Sequence variants of a minibinder against a MULE transposase domain-containing protein

The target is a MULE transposase domain-containing protein from Bdelloidea, modelled with this sequence: MLIFASSEQLDILQSCDDFLVDGTFKVVPEIFYQLYVVHAIYRGHVVPVIYSLLSRKNSDTYQRLINEIVEFAPCWFPGSILLDFEKACINVYDSSFVNISLSGCYFHFRQNLHRQLQALGYQNRYQEDIKFAHNINKIAALAFIPPCDVLQAYSRLALDLDDDYQDILNYFEDTYKNLMDKL

The starting minibinder is: RHLTINDAQLTEGRRRLREARRRAGRSPNPSPDEADEDLILALGKIVIEENGVTDDETVTVQFP

Predicted starting complex, target first:
């Protein structure tokens, strides 16, 4: 992995309590898989403080990244992290920091849902069928429901949708329901 | 291992970024956040080319 930071970025990292992490899809160098960015939240601004080029999207890679950052920035004590709904990433942050608050990013949820629609062959239907797009947006809205209510809301929505949505509902259940139970 | 980006590498990274955007028909002046990420990708390629970095290595790169 490659980890990029300046002295100023490391000072900001160690002075903030609230963070956002994301993996962005870009054309990366051929030995890497993603650009992974740690942002600090400073007075309502999102400031990038760590850039990393990662070779894999697994727990070991995220653990190596965290271990290196803590070595460079030993005063990094994050109170909260806003992250995507990636299980490996969540598990590593949850095990690495005491009393950390982890939250899902709706923007990343929307991106992951759209990517899944493409993988299942629904992208054209999502763009052209207003009723289909509206029903997909109802599934996306479950991410705003408090964890204690999400199972009931999911069950009601699954009863109202026909079998055409079953693949997408299975994706949501595997991704979010298990994640919400952990959080 | 720890590396430091010098001014020549930073300049070359920015030159490669502007050229790639011209080839794609994009504006040479991206948004600030987009510019920083694209620069990191260009610098990452320069670091791999000059130092022979493998996917199993961990390299920390400091820049000004």

All structures and binding effects described here are computed, and would need experiments to confirm them.

The first mutant changes Asp36 to Met and Leu41 to Val in the binder's second helix, where Asp36 rests against target Tyr51 and Leu41 against target Lys26, Val28 and Leu35. The predicted consequence for complex formation is a gain, and both changes are kept. Met36 still meets Tyr51, while Val41 retains only Val28. Methionine may suit the aromatic ring better than a carboxylate does, but the two effects are not separated.

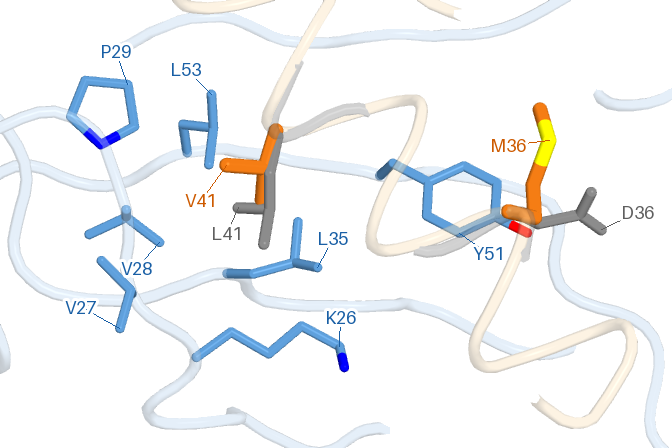
Asp36 to Met and Leu41 to Val, with old side chains gray, new ones orange, and target residues including Val28 and Tyr51 blue. Dashes in these pictures mark polar contacts in a single prediction; the text goes by what most predictions agree on, which may be fewer bonds.

The next change is Glu57 to Leu, at a binder loop position that shares a backbone hydrogen bond with target Met1. In silico, this looks like a downgrade, and it is dropped. Leu57 only grazes Met1, and binder Asp55 loses its backbone hydrogen bond to target Ser55, suggesting that the loop shifts.

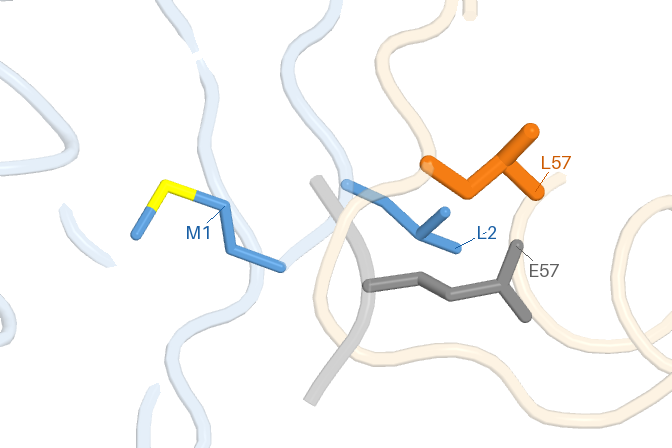
Glu57 to Leu near target Met1 and Leu2, with the old binder overlaid on the new pose.

Glu57 to Asp shortens the same partner of Met1 while preserving its charge. Predicted recognition of the target is essentially unchanged, and Glu57 stays. The bond to Met1 survives, although that between Asp55 and Ser55 again disappears. Losing the Met1 bond is therefore the likelier cost of leucine.

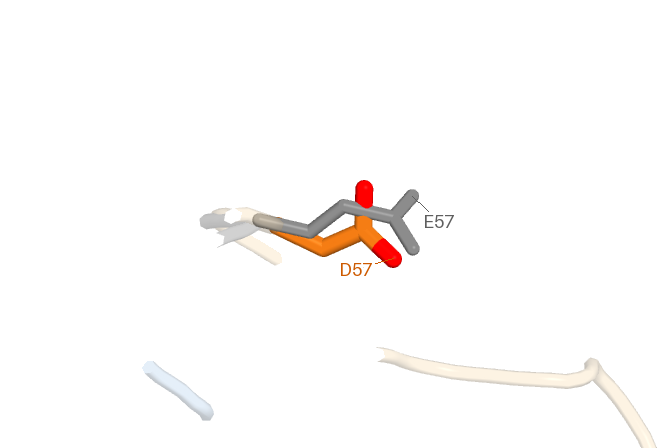
Glu57 to Asp, with no target residue near enough to show.

Asp55 to Ala is then combined with Glu57 to Asp. In the best design so far, Asp55 touches target Ile31 and bonds to Ser55, while Glu57 pairs with Met1. The mutant is predicted to be the stronger binder, and both changes are carried forward. Both backbone bonds persist, but Ala55 no longer packs against Ile31. Since Asp57 alone makes little difference, the benefit plausibly comes from removing a charge beside hydrophobic Ile31.

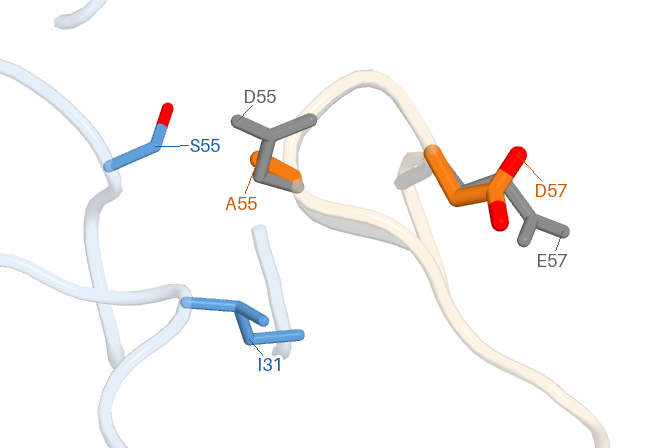
Asp55 to Ala and Glu57 to Asp, with target Ile31 and Ser55.

The following mutant makes Gly44 to Trp and Val59 to Lys. Helical Gly44 lightly contacts target Leu2, Phe4 and Leu53; Val59, in the binder's second strand, lies against Leu2 and pairs with the backbone of target Met1 and Ile3. With these changes, predicted binding falls sharply, and neither is kept. No reliable complex emerges, so new contacts are unknown. Tryptophan may be too large, lysine may bury a charge, or both.

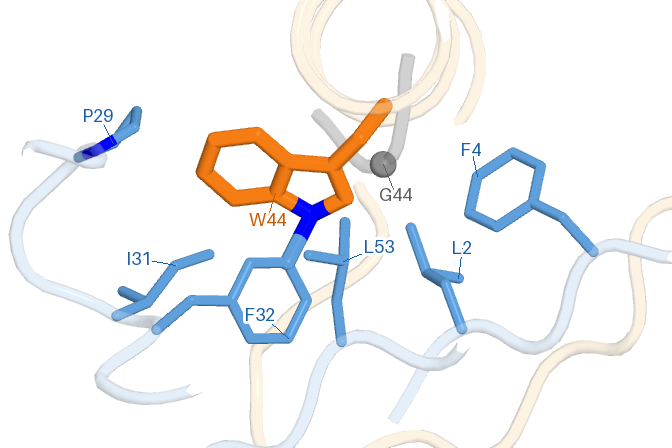
Gly44 to Trp among target residues including Leu2, Phe4 and Leu53.

Glu37 to Asp shortens a helix residue that contacts target Leu35 and forms a salt bridge with target Lys26. The computed effect on complex formation is a loss, so Glu37 remains. Asp37 touches both residues but lacks the salt bridge, presumably for want of reach.

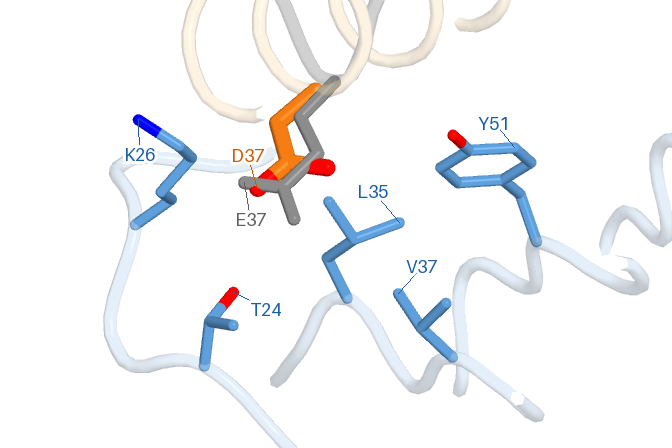
Glu37 to Asp, with target residues including Lys26 and Leu35.

Leu43 to Phe and Pro64 to Asp alter a helix residue that skims target Phe4 and the terminal residue, which skims target Ser6. Computationally, the pair looks like a large downgrade and is set aside. Phe43 now packs against Phe4, while Asp64 only brushes target Ser6 and Ser7. These contacts do not explain the loss.

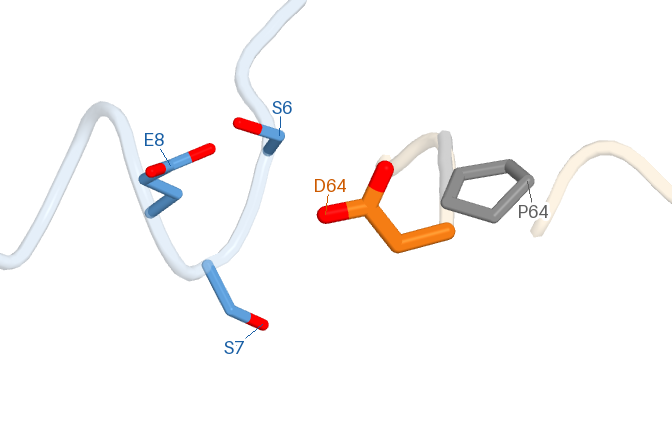
Pro64 to Asp beside target Ser6, Ser7 and Glu8.

Asp38 to Pro and Lys45 to Gly replace, respectively, a salt-bridge partner of target Lys26 and a residue lying against target Pro29. Predicted recognition is far poorer, and the mutant is discarded. Its placement on the target is uncertain. Both proline and glycine tend to destabilize helices, so the second helix may be disrupted.

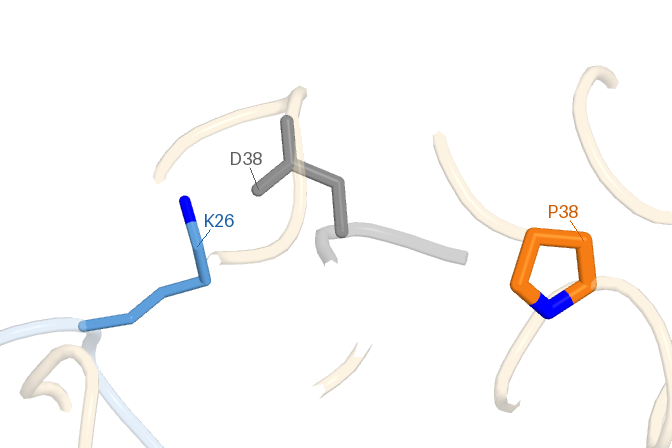
Asp38 to Pro near target Lys26, with the mutant overlaid on the earlier pose.

Ala55 to Asn and Val59 to Ile revisit the residue bonded to target Ser55 and the strand residue contacting target Met1, Leu2 and Ile3. Against the best design so far, the mutant is expected to bind about equally well, and it is not adopted. Asn55 exchanges the Ser55 bond for contact with Ile31. Ile59 preserves valine's interactions, as seems reasonable for another branched hydrophobic residue.

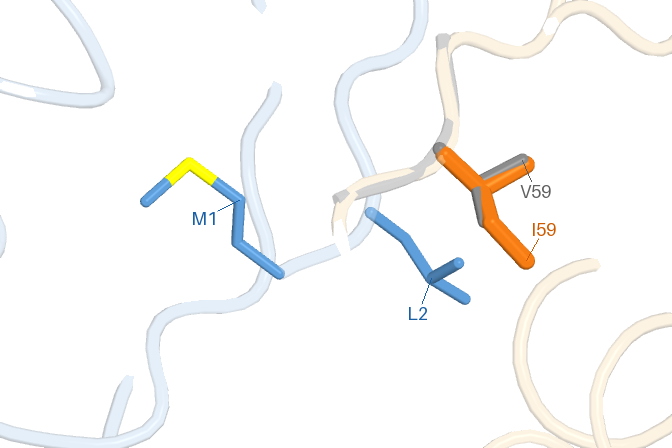
Val59 to Ile beside target Met1 and Leu2.

Glu37 to Gly and Ile40 to Val trim the glutamate bridging to Lys26 and a helix residue seated against target Phe4 and Tyr51. Modelled binding goes down, and both are rejected. Val40 keeps its partners, but Gly37 has only faint contact with Lys26, Leu35 and Tyr51. The missing salt bridge would fit the Asp37 result, although valine may also contribute.

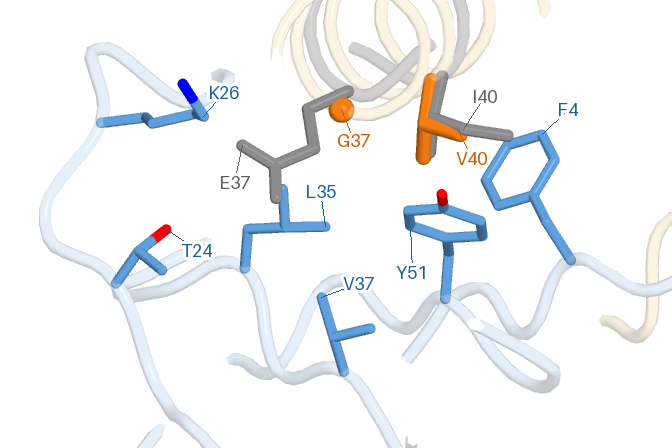
Glu37 to Gly and Ile40 to Val, with target residues including Phe4, Lys26 and Tyr51.

Leu43 to Phe is next paired with Asp57 to Glu, at the positions that skim Phe4 and bond to Met1. The predicted result is a loss in complex formation, and neither change is retained. Phe43 again packs against Phe4, Glu57 holds the backbone bond, and binder Thr60 gains contact with target Ile3. Because Glu57 and Asp57 behave alike in the earlier comparison, Phe43 is the likelier cause, despite its added contact.

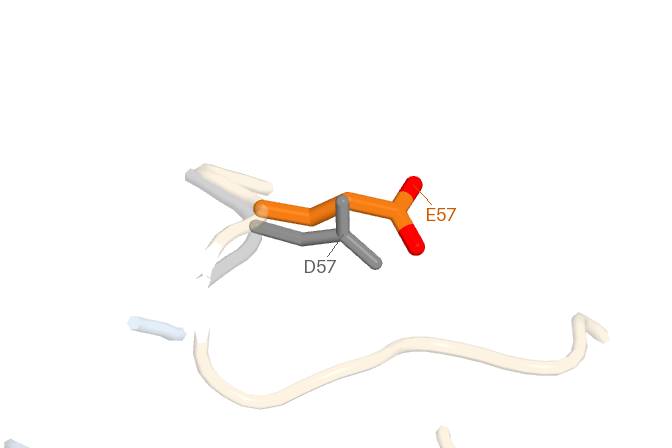
Asp57 to Glu, with no target residue within drawing distance.

Phe63 to Leu changes a loop residue that contacts target Phe4 and Ser6 and pairs with the backbone of target Ala5. In silico this looks like an upgrade, and it becomes the best design so far. Leu63 keeps those interactions and also packs against Ala5, suggesting that the smaller aliphatic side chain fits more closely.

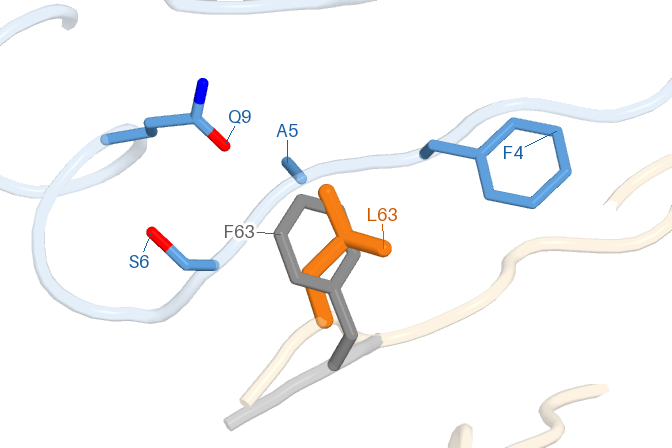
Phe63 to Leu beside target Phe4, Ala5, Ser6 and Gln9.

Ala55 to Phe and Leu63 to Asn follow. In the current model, Ala55 only grazes target Met1, Ile31 and Ser55, whereas Leu63 lies against Phe4, Ala5 and Ser6. Predicted recognition is much poorer, and both changes are dropped. Phe55 packs against Ile31 and Ser55, and binder His2 and Leu43 settle against target Phe72 and Phe4, respectively, but Asn63 keeps only its backbone bond. Lost hydrophobic packing there is a plausible cause, though the bulk of Phe55 cannot be excluded.

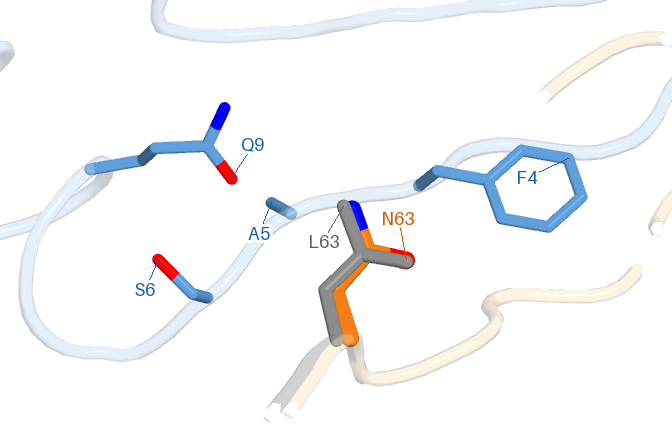
Leu63 to Asn beside target Phe4, Ala5, Ser6 and Gln9.

Thr60 to Pro and Leu63 to Met alter a strand residue touching target Phe72 and the leucine beside Phe4, Ala5 and Ser6. The mutant is predicted to be about as good a binder as the best design so far, which stands. Both positions keep their contacts, so methionine appears able to replace leucine. Binder Ala55 regains its bond to Ser55, while binder Asp56 loses a backbone hydrogen bond to target Arg64.

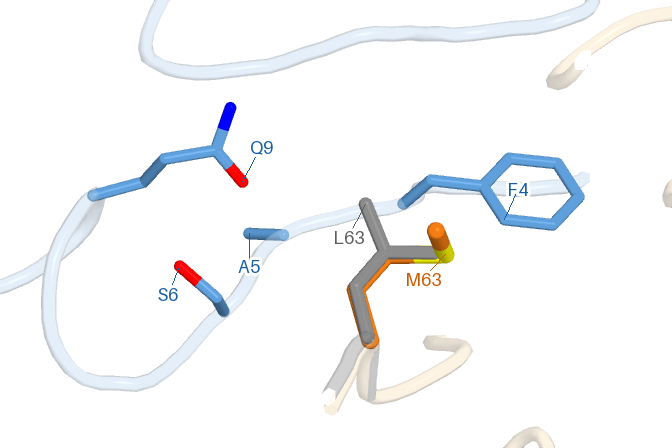
Leu63 to Met beside target Phe4, Ala5, Ser6 and Gln9.

Val41 to Leu and Asp57 to Thr change the residues that meet target Val28 and Met1. Computed binding stays about level, and neither is adopted. Leu41 recovers Lys26 and Leu35, and Thr57 keeps the backbone bond, but binder Glu37 loses its salt bridge. These effects may cancel.

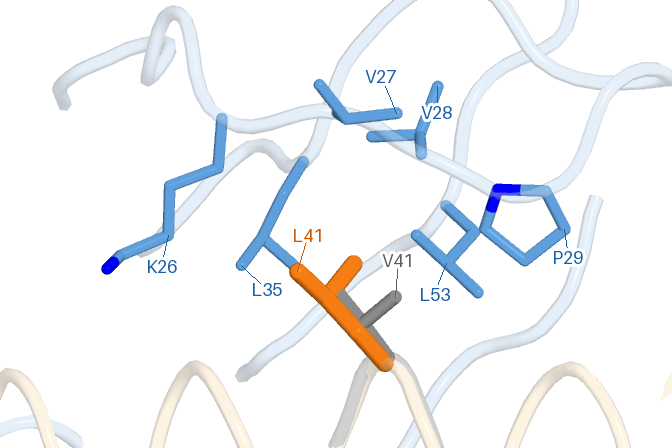
Val41 to Leu, with target residues including Lys26, Val28 and Leu35.

The best design overall carries Met36, Val41, Ala55, Asp57 and Leu63, and is predicted to bind far better than the start: RHLTINDAQLTEGRRRLREARRRAGRSPNPSPDEAMEDLIVALGKIVIEENGVTADDTVTVQLP

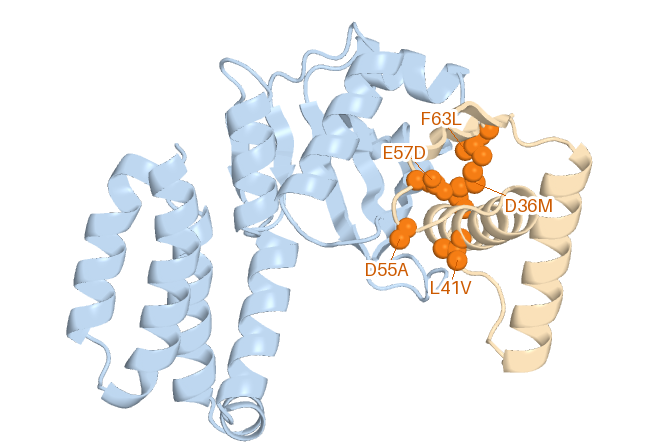
The final complex, with the target pale blue, the binder pale orange, and side chains that differ from the start as orange spheres.

The predictions favor a binder whose residues 57, 59, 61 and 63 pair with the backbone of target Met1, Ile3 and Ala5. Position 57 accepts Asp, Glu or apparently Thr, but fares worse with Leu. Position 59 suits Val or Ile, and position 63 a nonaromatic hydrophobic residue such as Leu or Met. In the loop, Ala appears preferable to Asp at 55.

Along the helix, the predictions favor Glu37 and Asp38 bridging to target Lys26, with hydrophobic residues at 36, 40, 41, 47 and 48 covering the target surface around Tyr51, Phe4, Val28, Leu2 and Phe32. They disfavor a shorter residue at 37 and probably Phe at 43. On the evidence of paired changes only, they also argue against bulk at 44, charge at 59, a polar residue at 63, Asp at 64, and helix breakers at 38 and 45.